The target was the bacterial iron-sulfur cluster repair di-iron protein.

Target sequence: MKKRATQTLEEEHHIIQKVVGVMAILVEDLDKGKKPEVGILRNLVEFMQVFADKCHHGKEESILFPLLESKGVPVNGCPLGILIHEHQNGRKLVAELGEATEAYVEGKPEGHNLLRTSLQGLVNLYPNHIWKEDYLLFPMTDKILNEEEQQDLVEKFELVERTIGLDVHHRFEQLAATLAEK

Starting nanobody (VHH), numbered sequentially along the chain: EVQLVESGGGLVQPGGSLTLSCAASGFTVSGRLMAWYRQAPGKKRELVAGIMEKNLTFRMDSVKGRFTISRDNAKNSVYLQMNSLRAEDTAVYYCATHEDPDSNGFRFEDFDLWGQGTLVTVSS

Co-folded model of the target and the binder:
Amino acid sequence: MKKRATQTLEEEHHIIQKVVGVMAILVEDLDKGKKPEVGILRNLVEFMQVFADKCHHGKEESILFPLLESKGVPVNGCPLGILIHEHQNGRKLVAELGEATEAYVEGKPEGHNLLRTSLQGLVNLYPNHIWKEDYLLFPMTDKILNEEEQQDLVEKFELVERTIGLDVHHRFEQLAATLAEK
Amino acid sequence: EVQLVESGGGLVQPGGSLTLSCAASGFTVSGRLMAWYRQAPGKKRELVAGIMEKNLTFRMDSVKGRFTISRDNAKNSVYLQMNSLRAEDTAVYYCATHEDPDSNGFRFEDFDLWGQGTLVTVSS
């Protein structure tokens, strides 16, 4: 049986959650006075910018949400308006994490607190955001779209992935697995 | 035999607090997706909050800032701290998880191990 587009997005959510789990451990480490490895921090920023945002949110915002709007789901309300706002908040937090990472590397006195705050913000935001999509959005999508429409979405999602880079999705899946082992 | 047993429900005034407990037996809560659901009279069960591996948590927007889910591995228990209670929080609260420890699904139909529930009544 062919995989639904919503299953593709759900699988990406599991990968994103593993990376958010690493952020939660890093917050605990910072609270204990342990110093996070700079390479891990930079990898987290890149993962969130490329896999979570350009690829995953790109599929949602550029393809899925407009299709749902055309089917009568309003963009200025629940659930789409809230999800779009949370995407914007997530982008801000990832940008802040990137800035905090470089301040921390430079030894600036505010670096530790900036890292902790941005990581904690992402740890608070992403689990709630993902369950709203998995619990509310995707079941609704599966009711609205038939199998042919789901397969058309899969094809359009593949186009997004080709635009970003053919192996980028797989590379970040492997990065997430490596990070989660810690 | 695997079980979830909820406790800590009761009658409380608006603005009050309660702590609900979910004790597990026959398996460990560590690393599992555990959830609190609630069912108000005449309504369907709705997800309230959950806790996942690495102690990541989520909660419905209407309880954000008021309810906190947590896990105590030493007591093999999950808790729901409920503060600033309102009349609309009146419900039977259920603890739930997956029988398969590797399951991570969030949909209602994915949860297949449930407690019997504990009643919370918020009334002036």
């Amino acid at each position: 049986m062919k995989k639904r587009a919503t299953q593709t997005l759900e699988e990406e959510h599991h990968i994103i959650q593993k990376v958010v789990g690493v952020m939660a451990i890093l917050v605990e480490d910072l609270d204990k006075g342990k110093k996070p490895e700079v390479g891990i921090l930079r990898n987290l920023v890149e993962f969130m910018q490329v896999f979570a945002d350009k690829c995953h949110h790109g599929k949602e915002e550029s393809i899925l949400f407009p299709l749902l709007e055309s089917k009568g789901v309003p963009v200025n309300g629940c659930p789409l308006g809230i999800l779009i706002h949370e995407h914007q908040n997530g982008r801000k937090l990832v940008a802040e994490l990137g800035e905090a990472t470089e301040a921390y590397v430079e030894g600036k006195p505010e670096g530790h607190n900036l890292l902790r705050t941005s990581l904690q913000g992402l740890v608070n935001l992403y689990p709630n955001h993902i369950w709203k999509e998995d619990y509310l959005l995707f079941p609704m999508t599966d009711k609205i779209l038939n199998e042919e429409e789901q397969q058309d979405l899969v094809e359009k999602f593949e186009l997004v992935e080709r635009t970003i880079g053919l192996d980028v999705h797989h590379r970040f899946e492997q990065l997430a697995a490596t990070l989660a082992e810690k | 035999e695997v079980q979830l047993v909820e406790s800590g429900g009761g009658l409380v005034q608006p603005g009050g607090s309660l702590t609900l407990s979910c004790a597990a037996s026959g398996f460990t809560v560590s690393g599992r997706l555990m959830a609190w659901y609630r069912q108000a009279p005449g309504k369907k069960r709705e997800l309230v909050a959950g806790i996942m591996e690495k102690n990541l948590t989520f909660r419905m927007d209407s309880v954000k800032g008021r309810f906190t889910i947590s896990r105590d591995n030493a007591k093999n228990s999950v808790y729901l701290q409920m503060n600033s209670l309102r009349a609309e929080d009146t419900a039977v609260y259920y603890c739930a998880t997956h029988e398969d420890p590797d399951s991570n699904g969030f949909r209602f139909e994915d949860f297949d191990l449930w407690g019997q529930g504990t009643l919370v009544t918020v009334s002036s």

Every structure and binding outcome here came from prediction, and nothing was measured.

The first design carried R107A in CDR3 and underperformed the starting nanobody, the initial reference, by a wide margin in silico. The binder's Arg107 had formed salt bridges with target Glu10 and Asp142, despite lying near the like charge of target Arg4. With alanine, the nanobody could not be placed reliably on the target. A methyl group has neither the charge nor the reach to pair with those acids, which probably explained the loss.

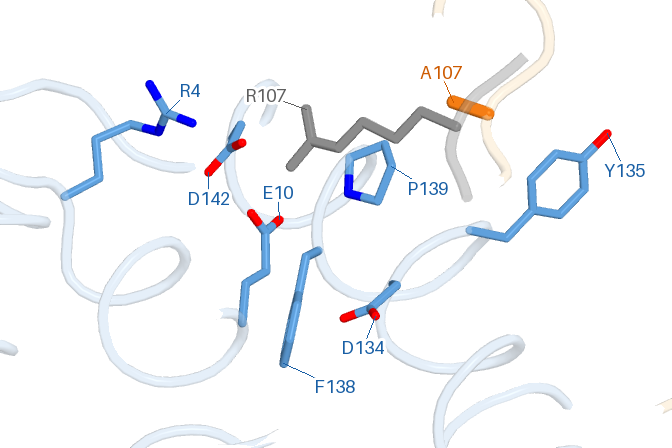
R107A overlaid on the reference pose, with the old side chain in gray, the new one in orange and target residues, including Arg4, Glu10 and Asp142, in blue. In every panel, a dashed line is a polar contact in that particular model; the text follows the consensus of the predictions, so the two can differ.

R107L, at the same position, was predicted to impair binding severely. Again the modelled complex was too uncertain to show what replaced the salt bridges. Leucine offers more bulk than alanine but no charge, suggesting that hydrophobic contact could not substitute for pairing with target Glu10 and Asp142.

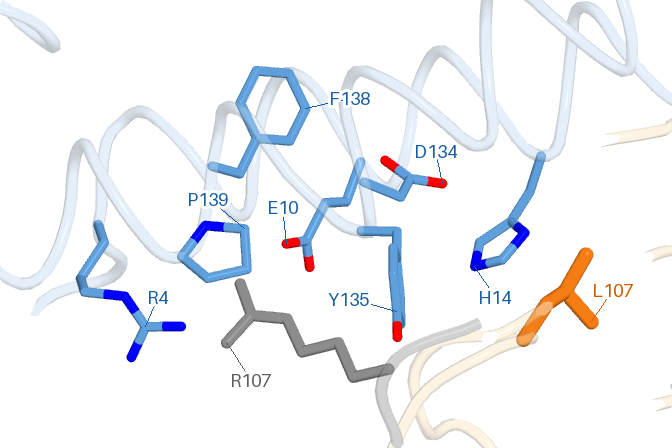
R107L overlaid on the reference pose, near target Arg4, Glu10, Phe138 and Pro139.

With E53I in CDR2, the design underperformed the reference in silico. The binder's Glu53 had only grazed target Lys18, and the isoleucine variant gave no dependable pose. So faint a contact did not readily explain the result, although an acid near a lysine may contribute attraction without close packing.

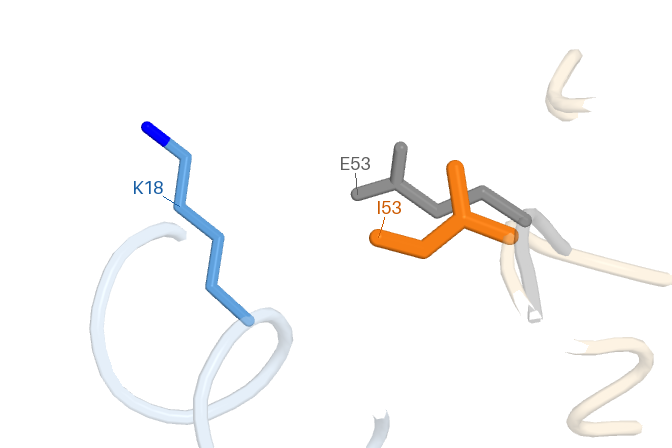
E53I beside target Lys18.

K54F, one position further along CDR2, was predicted to improve binding greatly, and this design became the reference. The binder's Lys54 had rested against target Gly21 and Ile25. Phenylalanine kept those contacts and added target Lys18, while binder Glu53 gained a salt bridge to that same lysine. A glycine leaves a helix surface open for a flat ring to cover, and removing a positive charge near Lys18 may also have relieved repulsion.

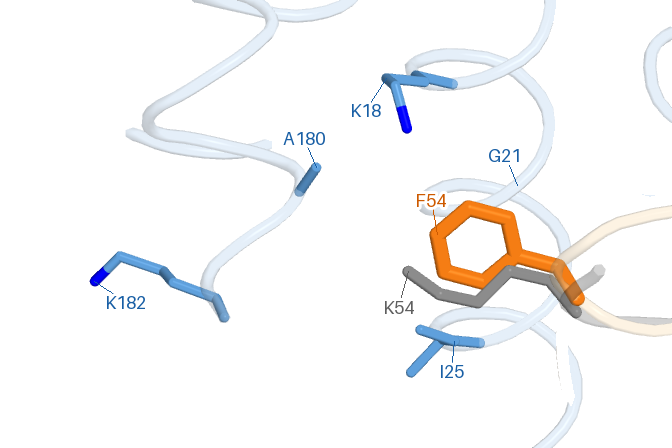
K54F with target residues including Lys18, Gly21 and Ile25.

Adding M52T in CDR2 gave a design that outperformed the reference in silico and took its place. The binder's Met52 had packed against target Gln17, which threonine hardly reached. Its neighbors changed partners: binder Glu53 traded its salt bridge with target Lys18 for a hydrogen bond and packing with target His14. Binder Phe54 also met that histidine, while leaving target Gly21 and Ile25. The smaller side chain may have let the loop settle differently, so the benefit seemed to lie in the surrounding contacts.

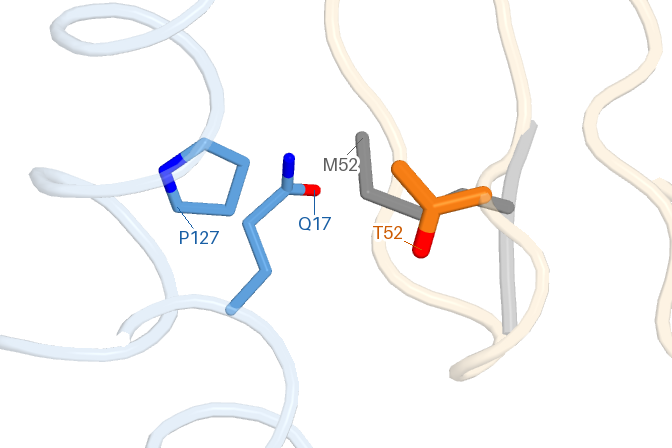
M52T with target Gln17 and Pro127.

In CDR3, F106M was predicted to improve binding, making M52T+K54F+F106M the reference. The binder's Phe106 had lain against target Ile130, Trp131 and Asp134, and methionine retained only Trp131 and Asp134. The contacts alone did not account for the gain, though a flexible thioether may fit against tryptophan more easily than a rigid ring in this space.

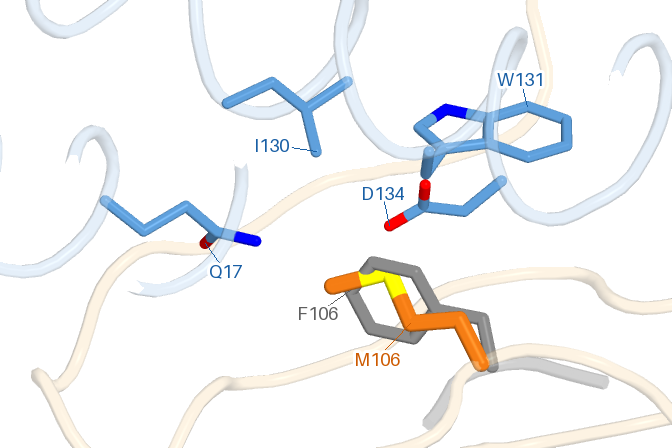
F106M with target Gln17, Ile130, Trp131 and Asp134.

The R107K design heavily underperformed this reference in silico. The binder's Arg107 had paired with target Glu10 and Asp142 and by now also leaned on target Pro139, whereas lysine held no consistent contact. Binder Asn104 lost target His14, and binder Met106 lost target Asp134. New contacts from binder Met106 to target His14 and from binder Glu109 to target Tyr135 evidently did not compensate. Positive charge alone therefore seemed insufficient, perhaps because arginine's longer reach and broad guanidinium group were needed to engage the acids.

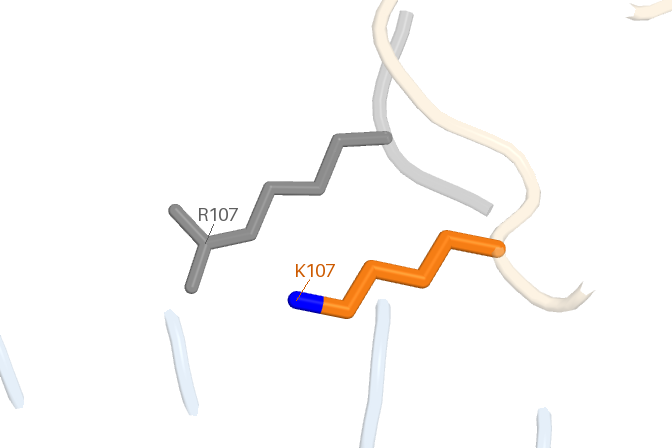
R107K, with the reference binder overlaid on the variant's pose.

Back in CDR2, F54S was predicted to impair binding. The binder's Phe54 had covered target His14, Gln17 and Lys18, while serine only brushed target Gln17, Lys18 and Gly21. Since phenylalanine had also outperformed lysine here in silico, this stretch of helix appeared to favor a broad, uncharged packing surface. Phe54 was kept.

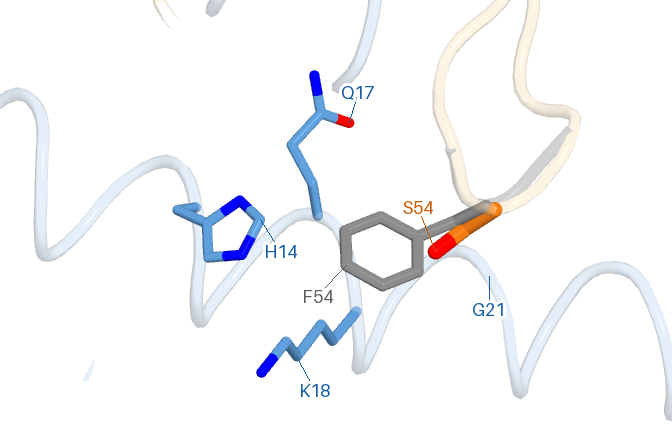
F54S with target His14, Gln17, Lys18 and Gly21.

L56I, also in CDR2, caused the design to underperform markedly in silico. The binder's Leu56 had nestled among target Gln17, Val20, Gly21 and Pro127, and isoleucine kept all but Gln17. The two side chains match in size and are similarly hydrophobic, so shape was the likely cause: isoleucine branches closer to the backbone and may have fitted this space poorly.

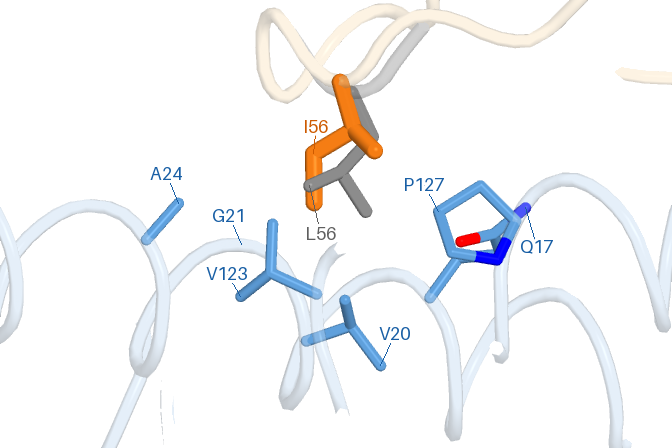
L56I with target residues including Gln17, Val20, Gly21 and Pro127.

The CDR2 mutation R59Y left predicted binding essentially unchanged and was not carried forward. Arginine and tyrosine both made a backbone hydrogen bond to target Asn128. A contact made through the main chain can survive a very different side chain, which probably explained the tolerance.

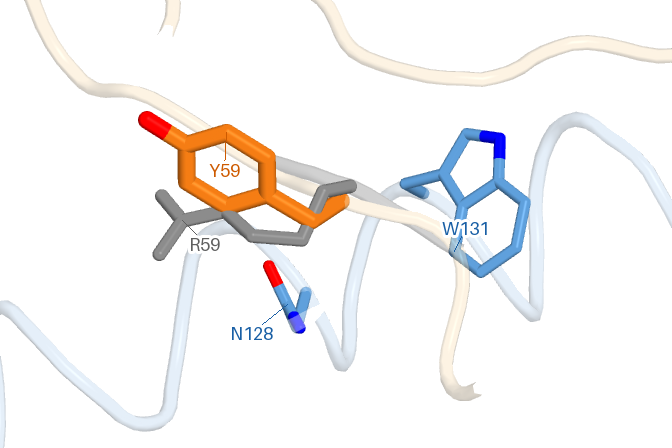
R59Y with target Asn128 and Trp131.

For R107G in CDR3, the prediction was a large impairment of binding. Glycine kept none of arginine's contacts with target Glu10, Asp142 and Pro139, and the neighboring binder Met106 lost its packing on target Asp134. Removing the side chain probably released an anchor, and glycine's flexibility may have loosened the loop further.

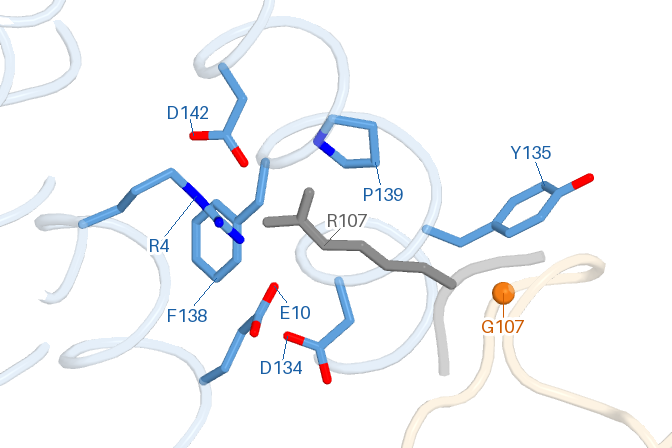
R107G with target residues including Arg4, Glu10, Pro139 and Asp142.

The design bearing L56M in CDR2 greatly underperformed the reference in silico. Methionine touched target Gln17, Val20, Gly21 and Pro127 just as leucine had, so the contacts did not explain the drop. Together with the isoleucine result, it suggested that leucine's particular shape mattered more than hydrophobicity alone.

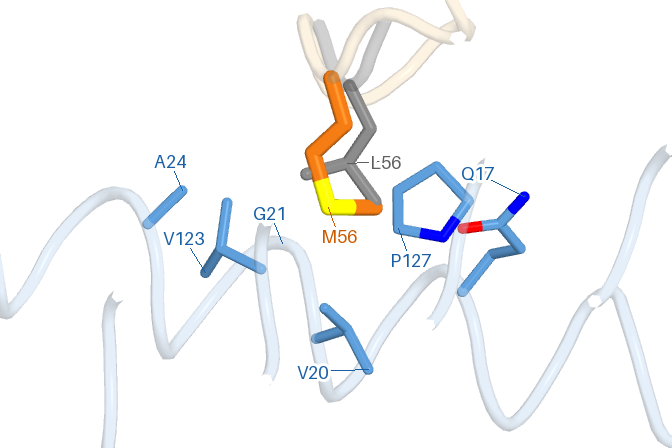
L56M among target Gln17, Val20, Gly21, Ala24, Val123 and Pro127.

R107W was predicted to impair binding sharply. In place of a complex with salt bridges to target Glu10 and Asp142, no trustworthy arrangement emerged. Tryptophan is large and can donate a hydrogen bond, but its neutral ring apparently could not stand in for guanidinium between acidic partners.

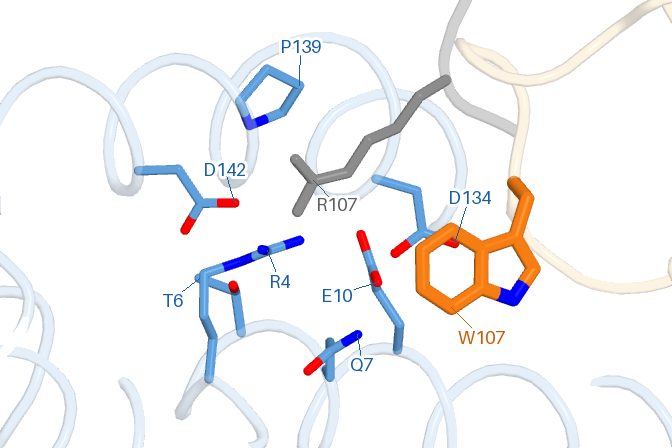
R107W overlaid on the reference pose, near target Arg4, Glu10, Pro139 and Asp142.

With N104E in CDR3, the nanobody underperformed the reference in silico. Its Asn104 had packed against target His14 and formed a hydrogen bond with it, while glutamate found no lasting partner. Binder Phe108 gained contacts with target Trp131 and Tyr135, but binder Met106 lost target Asp134. The short, neutral amide seemed to suit the histidine better than a longer acid did.

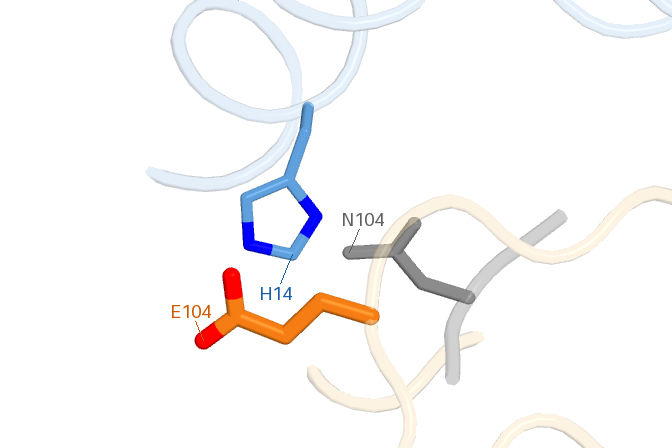
N104E beside target His14.

L56D in CDR2 was predicted to impair binding strongly. Leucine's packing against target Gln17, Val20, Gly21 and Pro127 gave way to a pose too uncertain to interpret. Burying a carboxylate on this largely nonpolar patch would strip away its water without supplying an opposite charge, a plausible reason for the result.

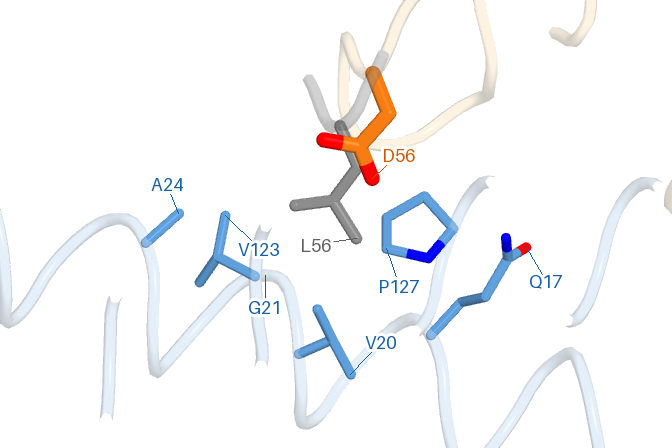
L56D with target residues including Gln17, Val20, Gly21 and Pro127.

The best design overall was M52T+K54F+F106M, which far outperformed the starting nanobody in silico and had a confidently predicted interface.

Final sequence: EVQLVESGGGLVQPGGSLTLSCAASGFTVSGRLMAWYRQAPGKKRELVAGITEFNLTFRMDSVKGRFTISRDNAKNSVYLQMNSLRAEDTAVYYCATHEDPDSNGMRFEDFDLWGQGTLVTVSS

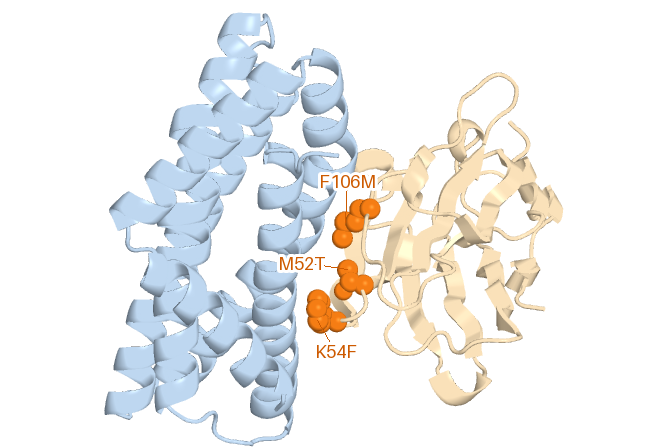
The whole final complex, with the target in pale blue, the binder in pale orange and the side chains of M52T+K54F+F106M as orange spheres.

On this mostly helical site, the predictions favored a binder with arginine at position 107 to pair with target Glu10 and Asp142, and leucine at 56 to fit among target Gln17, Val20, Gly21 and Pro127. They also favored an aromatic ring at binder position 54 against target His14, Gln17 and Lys18, a small threonine at 52, and a flexible methionine at 106 against target Trp131 and Asp134. The polar binder residues Glu53 and Asn104 supplied hydrogen bonds to target His14.

The remaining contacts came mostly from positions that were never varied. Binder Tyr37, Leu47, Phe58 and Met60 provided aromatic and hydrophobic packing around target Trp131 and Tyr135, and binder Asp61 paired with target Lys132. Binder position 59 acted through its backbone and accepted either arginine or tyrosine.

The predictions argued against replacing the binder's Arg107 or Leu56, even with close relatives such as lysine or isoleucine, respectively. They also disfavored lysine or serine at 54, hydrophobic isoleucine at 53 and the longer, charged glutamate at 104.